Mutating a minibinder against molybdopterin synthase

The target is the catalytic subunit of a bacterial molybdopterin synthase.

Target sequence: MKVRLVRGPIDVAEMRARALSPNDGAVSVFEGAVRAEGDPDPIVALEYSAYEEMAIREMEKIREEALGRFAASDVLLVHRLGRLEVGEVSVAVVVAAPHRDAAFAACRFAIDELKAKAPIWKKEIRRGGGGAWVEPVEGA

Starting binder sequence: GAEEQIEALAEAAGLPPAQRAIWRRRVRGLSRAERRMLLRLLRKVLRNHPDISEEEFERFAEAFIQQ

Folding the sequences together gives this model.
């Protein structure tokens, strides 16, 4: 599967191994990780949820567009759902390409589009209390 | 505010009055931050899927509320 929603740790090394072919001279990897954020009540975990069928459809459309716009050989997208502790990887994008420019461009495009279009959201969990919903992180 | 805008989106998605009344109660039970998040998510979904069925709309909304 080239696009996936998973509830366990993302195996980025496996994604990278599947993406590279003999004709590729570059691979680009993006990993989004849960950060400790907030003071004095820092985030200790995030809980990711999705409208899963629609999220998969959006991720596949993003993959197809990335392959169509850039000279990339393969694009893999994986997002983790459920509770993630600080430091855990919530999303990975792997792009293989003959040359580095396409690898960088397709990777950046895929993650930006995923954050803009996929119906995936998160709830902050803090040491001092229960969960709170947060606004989606805008394209930064 | 966000409550009124969420109601308008539910009506535009084709939810019948009875379902909208139930929906309105649930939305009023959310915090202000939760209502704003729901509104942003609904706009994203409707922008990308303008012909979403009322059933799909309700399933999405339930997924958000249930967390």
């Amino acid at each position: 599967m080239k696009v996936r929603l998973v509830r366990g740790p993302i195996d980025v090394a496996e994604m990278r191994a599947r993406a590279l072919s003999p004709n590729d001279g570059a691979v680009s990897v993006f990993e989004g990780a849960v950060r400790a954020e907030g003071d004095p009540d820092p985030i200790v975990a995030l809980e990711y949820s999705a409208y899963e069928e629609m999220a998969i459809r959006e991720m596949e459309k993003i993959r197809e567009e990335a392959l169509g716009r850039f000279a990339a050989s393969d694009v893999l997208l994986v997002h983790r759902l459920g509770r993630l502790e600080v430091g855990e990887v919530s999303v990975a994008v792997v792009v293989a390409a003959p040359h580095r420019d396409a690898a960088f461009a397709a990777c950046r495009f895929a993650i930006d589009e995923l954050k803009a279009k996929a119906p995936i959201w998160k709830k902050e969990i803090r040491r001092g209390g229960g969960g709170a919903w947060v606004e989606p992180v805008e394209g930064a | 505010g966000a409550e009124e805008q969420i109601e308008a989106l539910a009506e535009a998605a084709g939810l019948p009055p009875a379902q909208r009344a139930i929906w309105r109660r649930r939305v009023r039970g959310l915090s202000r931050a939760e209502r704003r998040m729901l509104l942003r998510l609904l706009r994203k979904v409707l922008r990308n899927h303008p012909d979403i069925s009322e059933e799909e709309f309700e399933r999405f909304a339930e997924a958000f509320i249930q967390q």

Every structure and outcome here is a computer prediction rather than a laboratory measurement.

Does R36E, in the binder's third helix, enhance binding when the starting design has no reliable pose on the target? No, predicted binding is about the same. Reversing this charge leaves the pose uncertain, so there are no contacts to interpret, and R36 stays.

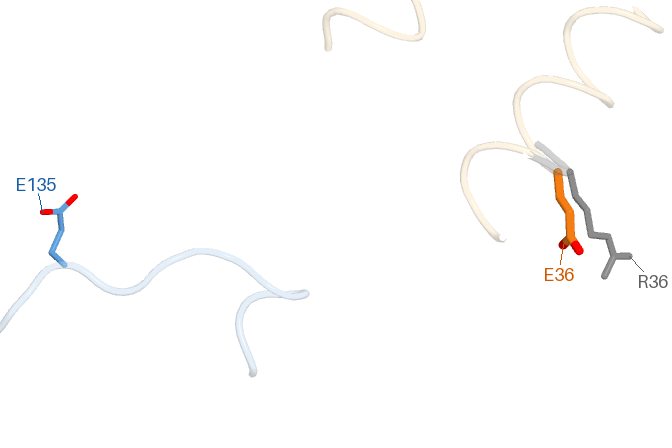
R36E near target E135, with the old side chain gray, the new one orange and the target blue. These views use one predicted model apiece and draw its polar contacts as dashes; the description keeps to bonds found in a majority of the models.

Is H49A, at a binder loop position with no established contacts, likely to hurt the interaction? Yes, it is predicted to. Neither version settles on the target, so the cause is unclear, and the starting design stands.

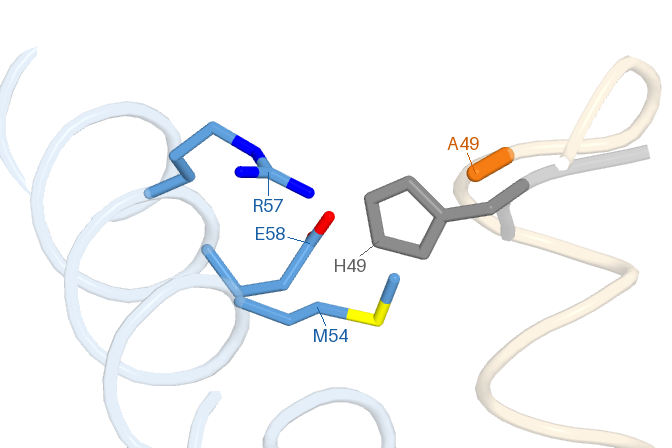
H49A with target M54, R57 and E58.

Do H49N and Q67S, both in loops of this still unplaced binder, improve binding, or are they a liability? They improve predicted binding, giving the best design so far. A pose emerges in which N49 rests against target M54 and hydrogen bonds to E58, while S67 touches and hydrogen bonds to target W121. Small polar side chains may suit both spots, but neither mutation can be credited alone.

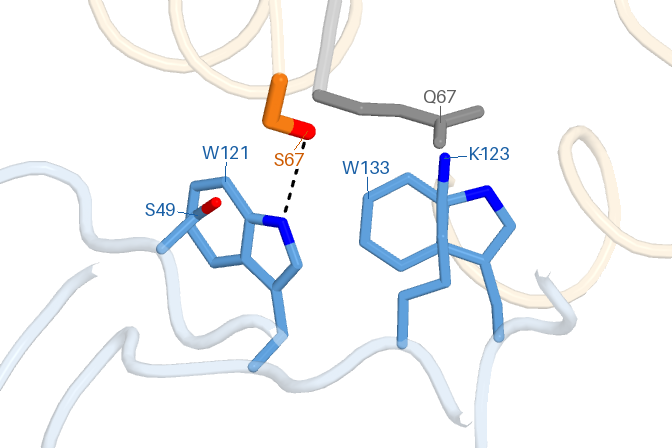
Q67S with target S49, W121, K123 and W133.

Does E56Q enhance binding by replacing a fourth-helix glutamate that lies against target Y51 and M54 and forms a salt bridge with R57? No, modelled binding is essentially unaltered, and E56 stays. Q56 makes a backbone hydrogen bond with target Y51, and binder V45 meets target P119, perhaps offsetting the lost contacts.

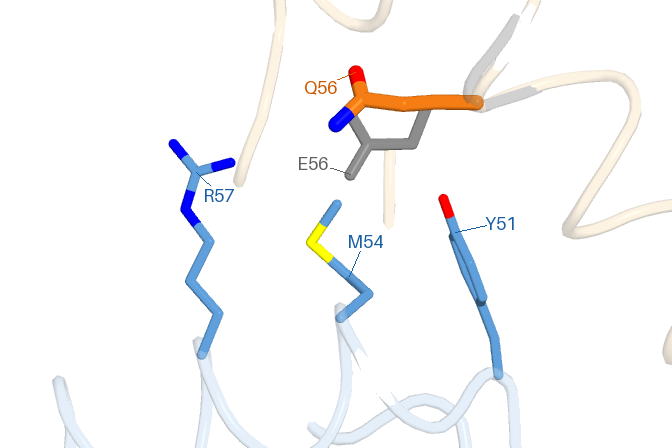
E56Q with target Y51, M54 and R57.

Is E56R, which reverses the charge of that same partner of target R57, likely to hurt? Yes, the prediction worsens, and the mutation is dropped. The binder no longer has a dependable pose, plausibly because the two arginines repel each other.

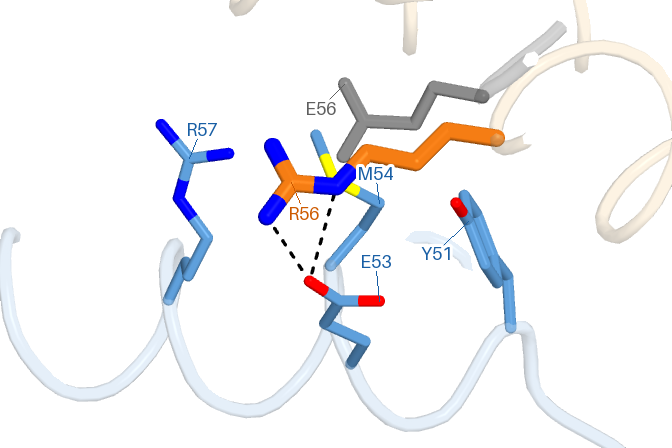
E56R with target Y51, E53, M54 and R57.

Does S67L, replacing the binder's terminal serine against target W121, improve binding, or is it a liability? It is a predicted liability, so S67 stays. The pose becomes uncertain, possibly because leucine is bulkier and lacks serine's hydrogen-bonding hydroxyl.

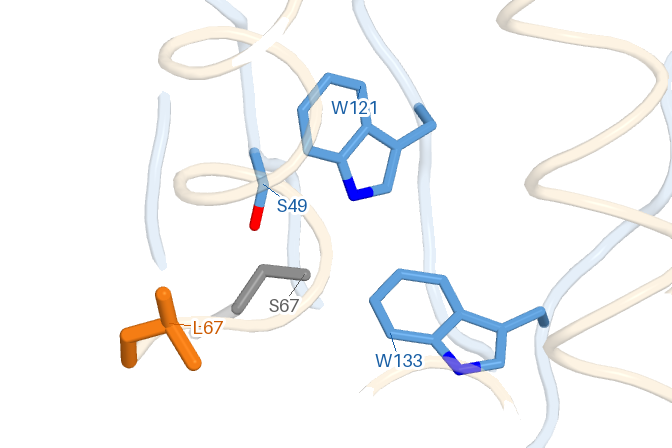
S67L with target S49, W121 and W133.

Does F64M enhance binding, given that this fourth-helix phenylalanine sits against target W121 and W133? No, it reduces predicted binding, and F64 stays. No reliable pose remains, suggesting that a flexible chain cannot replace a flat aromatic ring beside these tryptophans.

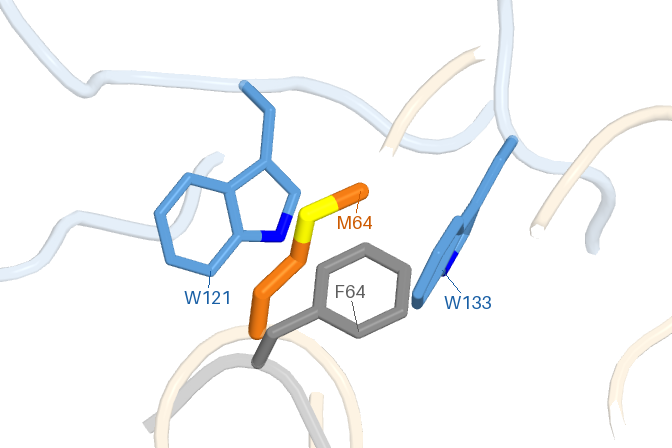
F64M with target W121 and W133.

Is M37A likely to hurt, since it trims a third-helix methionine touching target W121, W133, V134 and E135? No, it is predicted to help, and it joins the best design so far. A37 still touches V134 and E135. Binder E34 now reaches target A132 and hydrogen bonds to the backbone of W133, while binder N49 hydrogen bonds to target R57. Less bulk may let the surfaces settle together.

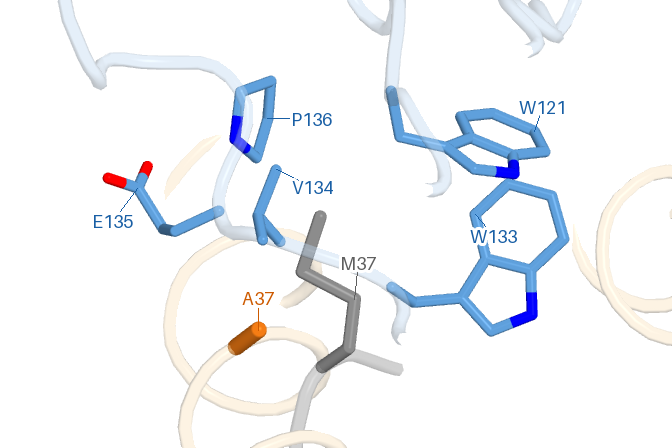
M37A with target W121, W133, V134, E135 and P136.

Does F60M, replacing a fourth-helix ring that contacts target Y51 and W121, improve binding, or is it a liability? It improves computed binding and is carried forward. M60 keeps only Y51, and binder L41 gains target P119. Binder E34 loses its new contacts, and A37 leaves target V134. Methionine may fit this spot more easily, though the contacts alone do not explain the gain.

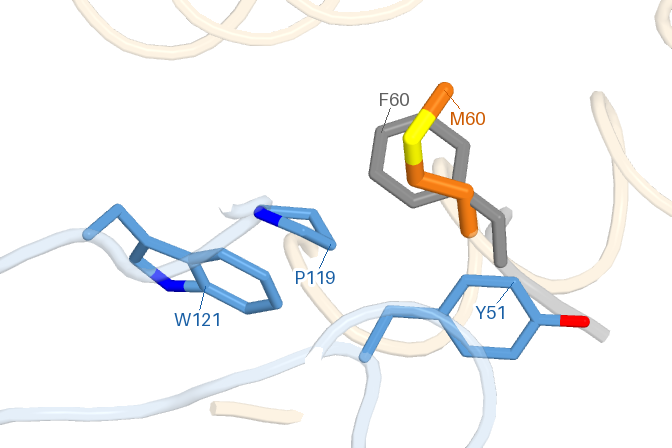
F60M with target Y51, P119 and W121.

Binder N48, in the third helix, hydrogen bonds to target E58 and touches K117, while binder E56 still meets target Y51, M54 and R57. Do N48E and E56Q together enhance binding? No, predicted binding falls sharply, and both are discarded. The pose is no longer well defined. Because E56Q is neutral in an earlier round, repulsion between binder E48 and target E58 is a plausible cause, but N48E is not tested alone.

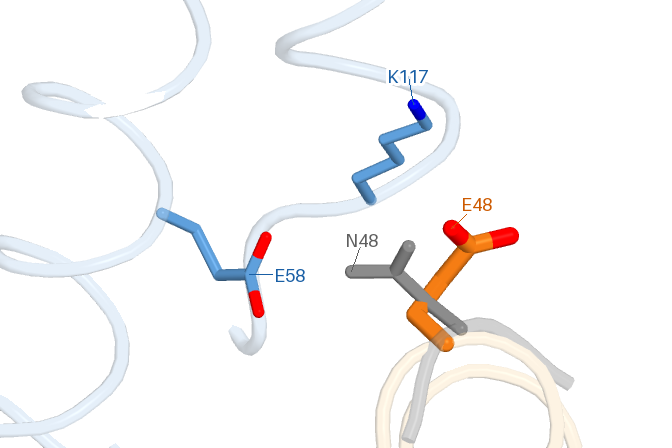
N48E with target E58 and K117.

Is E56D, which shortens the acid lying beside target Y51, M54 and R57, likely to hurt? No, it is predicted to help greatly, making this the best design so far. D56 leaves M54 but keeps the R57 salt bridge and the Y51 contact, adding a hydrogen bond to Y51. Binder N49 and A63 gain contacts with target M54 and Y51, respectively, while binder K44 loses target K117 and N49 loses its bond to target E58. The shorter acid may draw the helix into a closer fit around Y51.

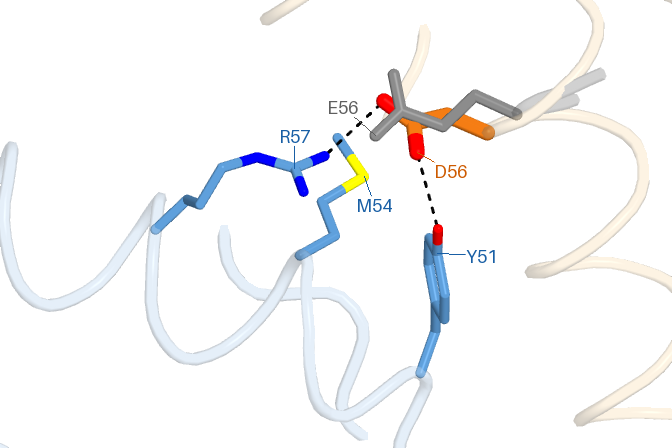
E56D with target Y51, M54 and R57.

Do E3A and R26L, at first- and second-helix positions with no lasting target contact, improve binding, or are they a liability? The pair is a modelled liability and is set aside. The pose shifts, but neither new residue engages the target, so direct contacts offer no explanation.

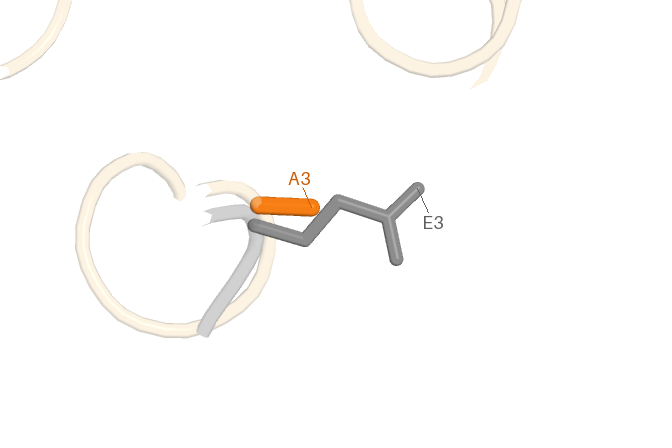
E3A, with no target residue close enough to draw.

Does E3A enhance binding when paired with R28G, at another second-helix position without a steady target partner? No, predicted binding is about the same, and neither is kept. Both positions remain off the interface. This hints that R26L accounts for the previous round's loss, although no variant isolates it.

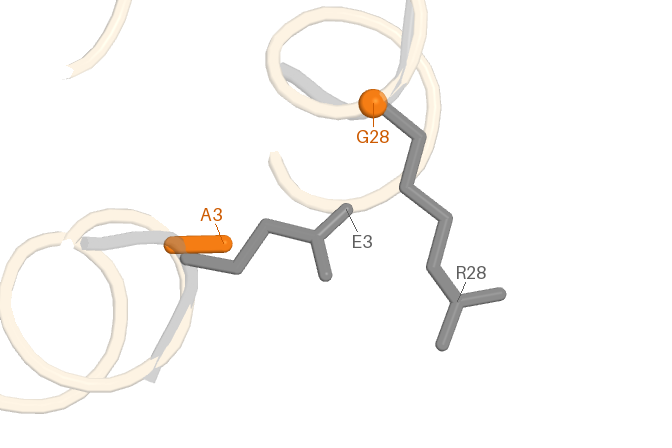
E3A and R28G, with no target residue close enough to draw.

Is L9E, at a first-helix leucine with no consistent target contact, likely to hurt? Yes, it is expected to, and L9 stays. E9 finds no partner on the target, though binder K44 gains a hydrogen bond to the backbone of target K115 and contact with K117. Those gains do not explain the loss; a charge here may disturb the binder's own packing.

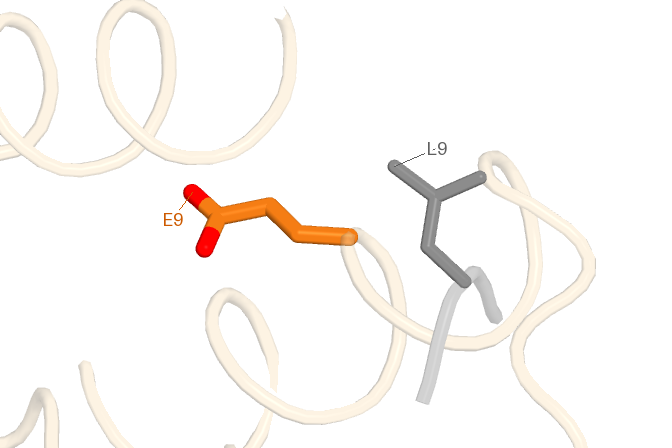
L9E, with the old binder laid onto the new pose and no target residue nearby.

Does E4A, also in the first helix and off the interface, improve binding, or is it a liability? Neither, as it is neutral in the prediction, and E4 stays. A4 makes no steady contact, but the pose shifts so that binder E34 and A37 touch target W133 and binder R40 touches target P136. Extra contacts need not make a better design.

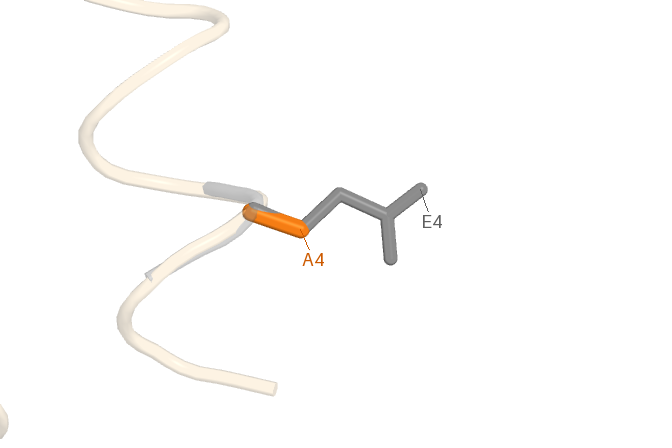
E4A, with the old binder laid onto the new pose and no target residue nearby.

Does I65V, trimming a fourth-helix residue with no persistent target contact, enhance binding? No, computed binding is essentially unaltered, and I65 stays. V65 also lacks a target partner. Binder E34 and A37 pick up target W133, and binder R40 meets target E135, without evident benefit.

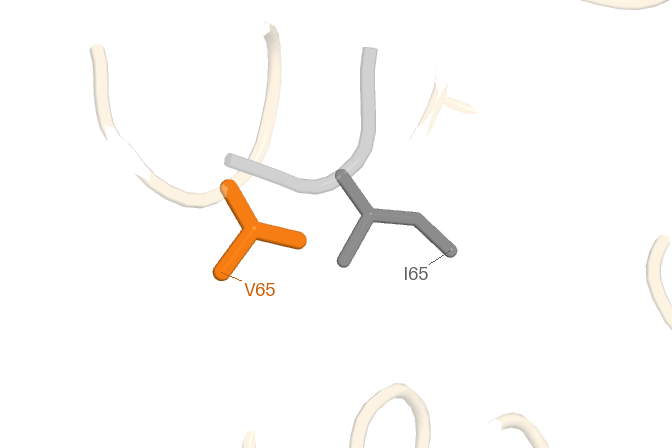
I65V, with no target residue close enough to draw.

The best design overall carries M37A, H49N, E56D, F60M and Q67S. It has a confidently modelled interface and is predicted to bind far better than the start.

Final binder sequence: GAEEQIEALAEAAGLPPAQRAIWRRRVRGLSRAERRALLRLLRKVLRNNPDISEEDFERMAEAFIQS

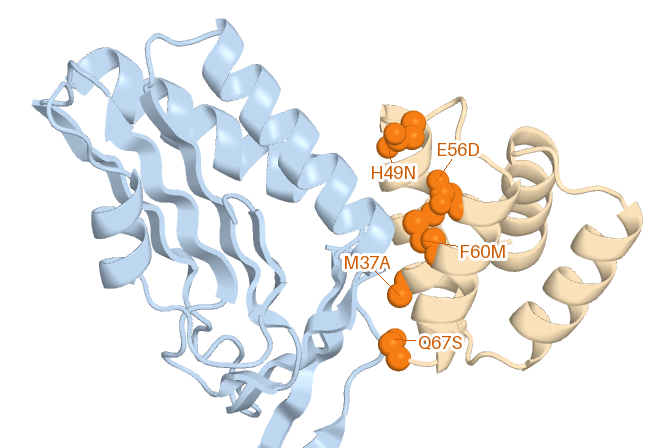
The final complex, with the target pale blue, the binder pale orange and the mutated side chains as orange spheres.

The predictions favor a binder that presents its third and fourth helices and their adjoining loops to the target. Nonpolar side chains form the center, where binder L41, V45, I52, M60, A63 and F64 cover target Y51, M54, P119 and W121. The preferred shape depends on the position: an aromatic ring at 64, a flexible methionine at 60 and a small alanine at 37.

Around that center, they favor a short acid at binder position 56 for target Y51 and R57, and small neutral polar residues at 48, 49 and 67, though that evidence comes partly from paired mutations. Binder R40, K44 and N48 hydrogen bond to the target's backbone, and binder R59 pairs with target E53. The predictions argue against arginine at 56, alanine at 49, methionine at 64, leucine at 67 and probably an acid at 48. Away from the interface, they also disfavor glutamate at 9 and possibly leucine at 26.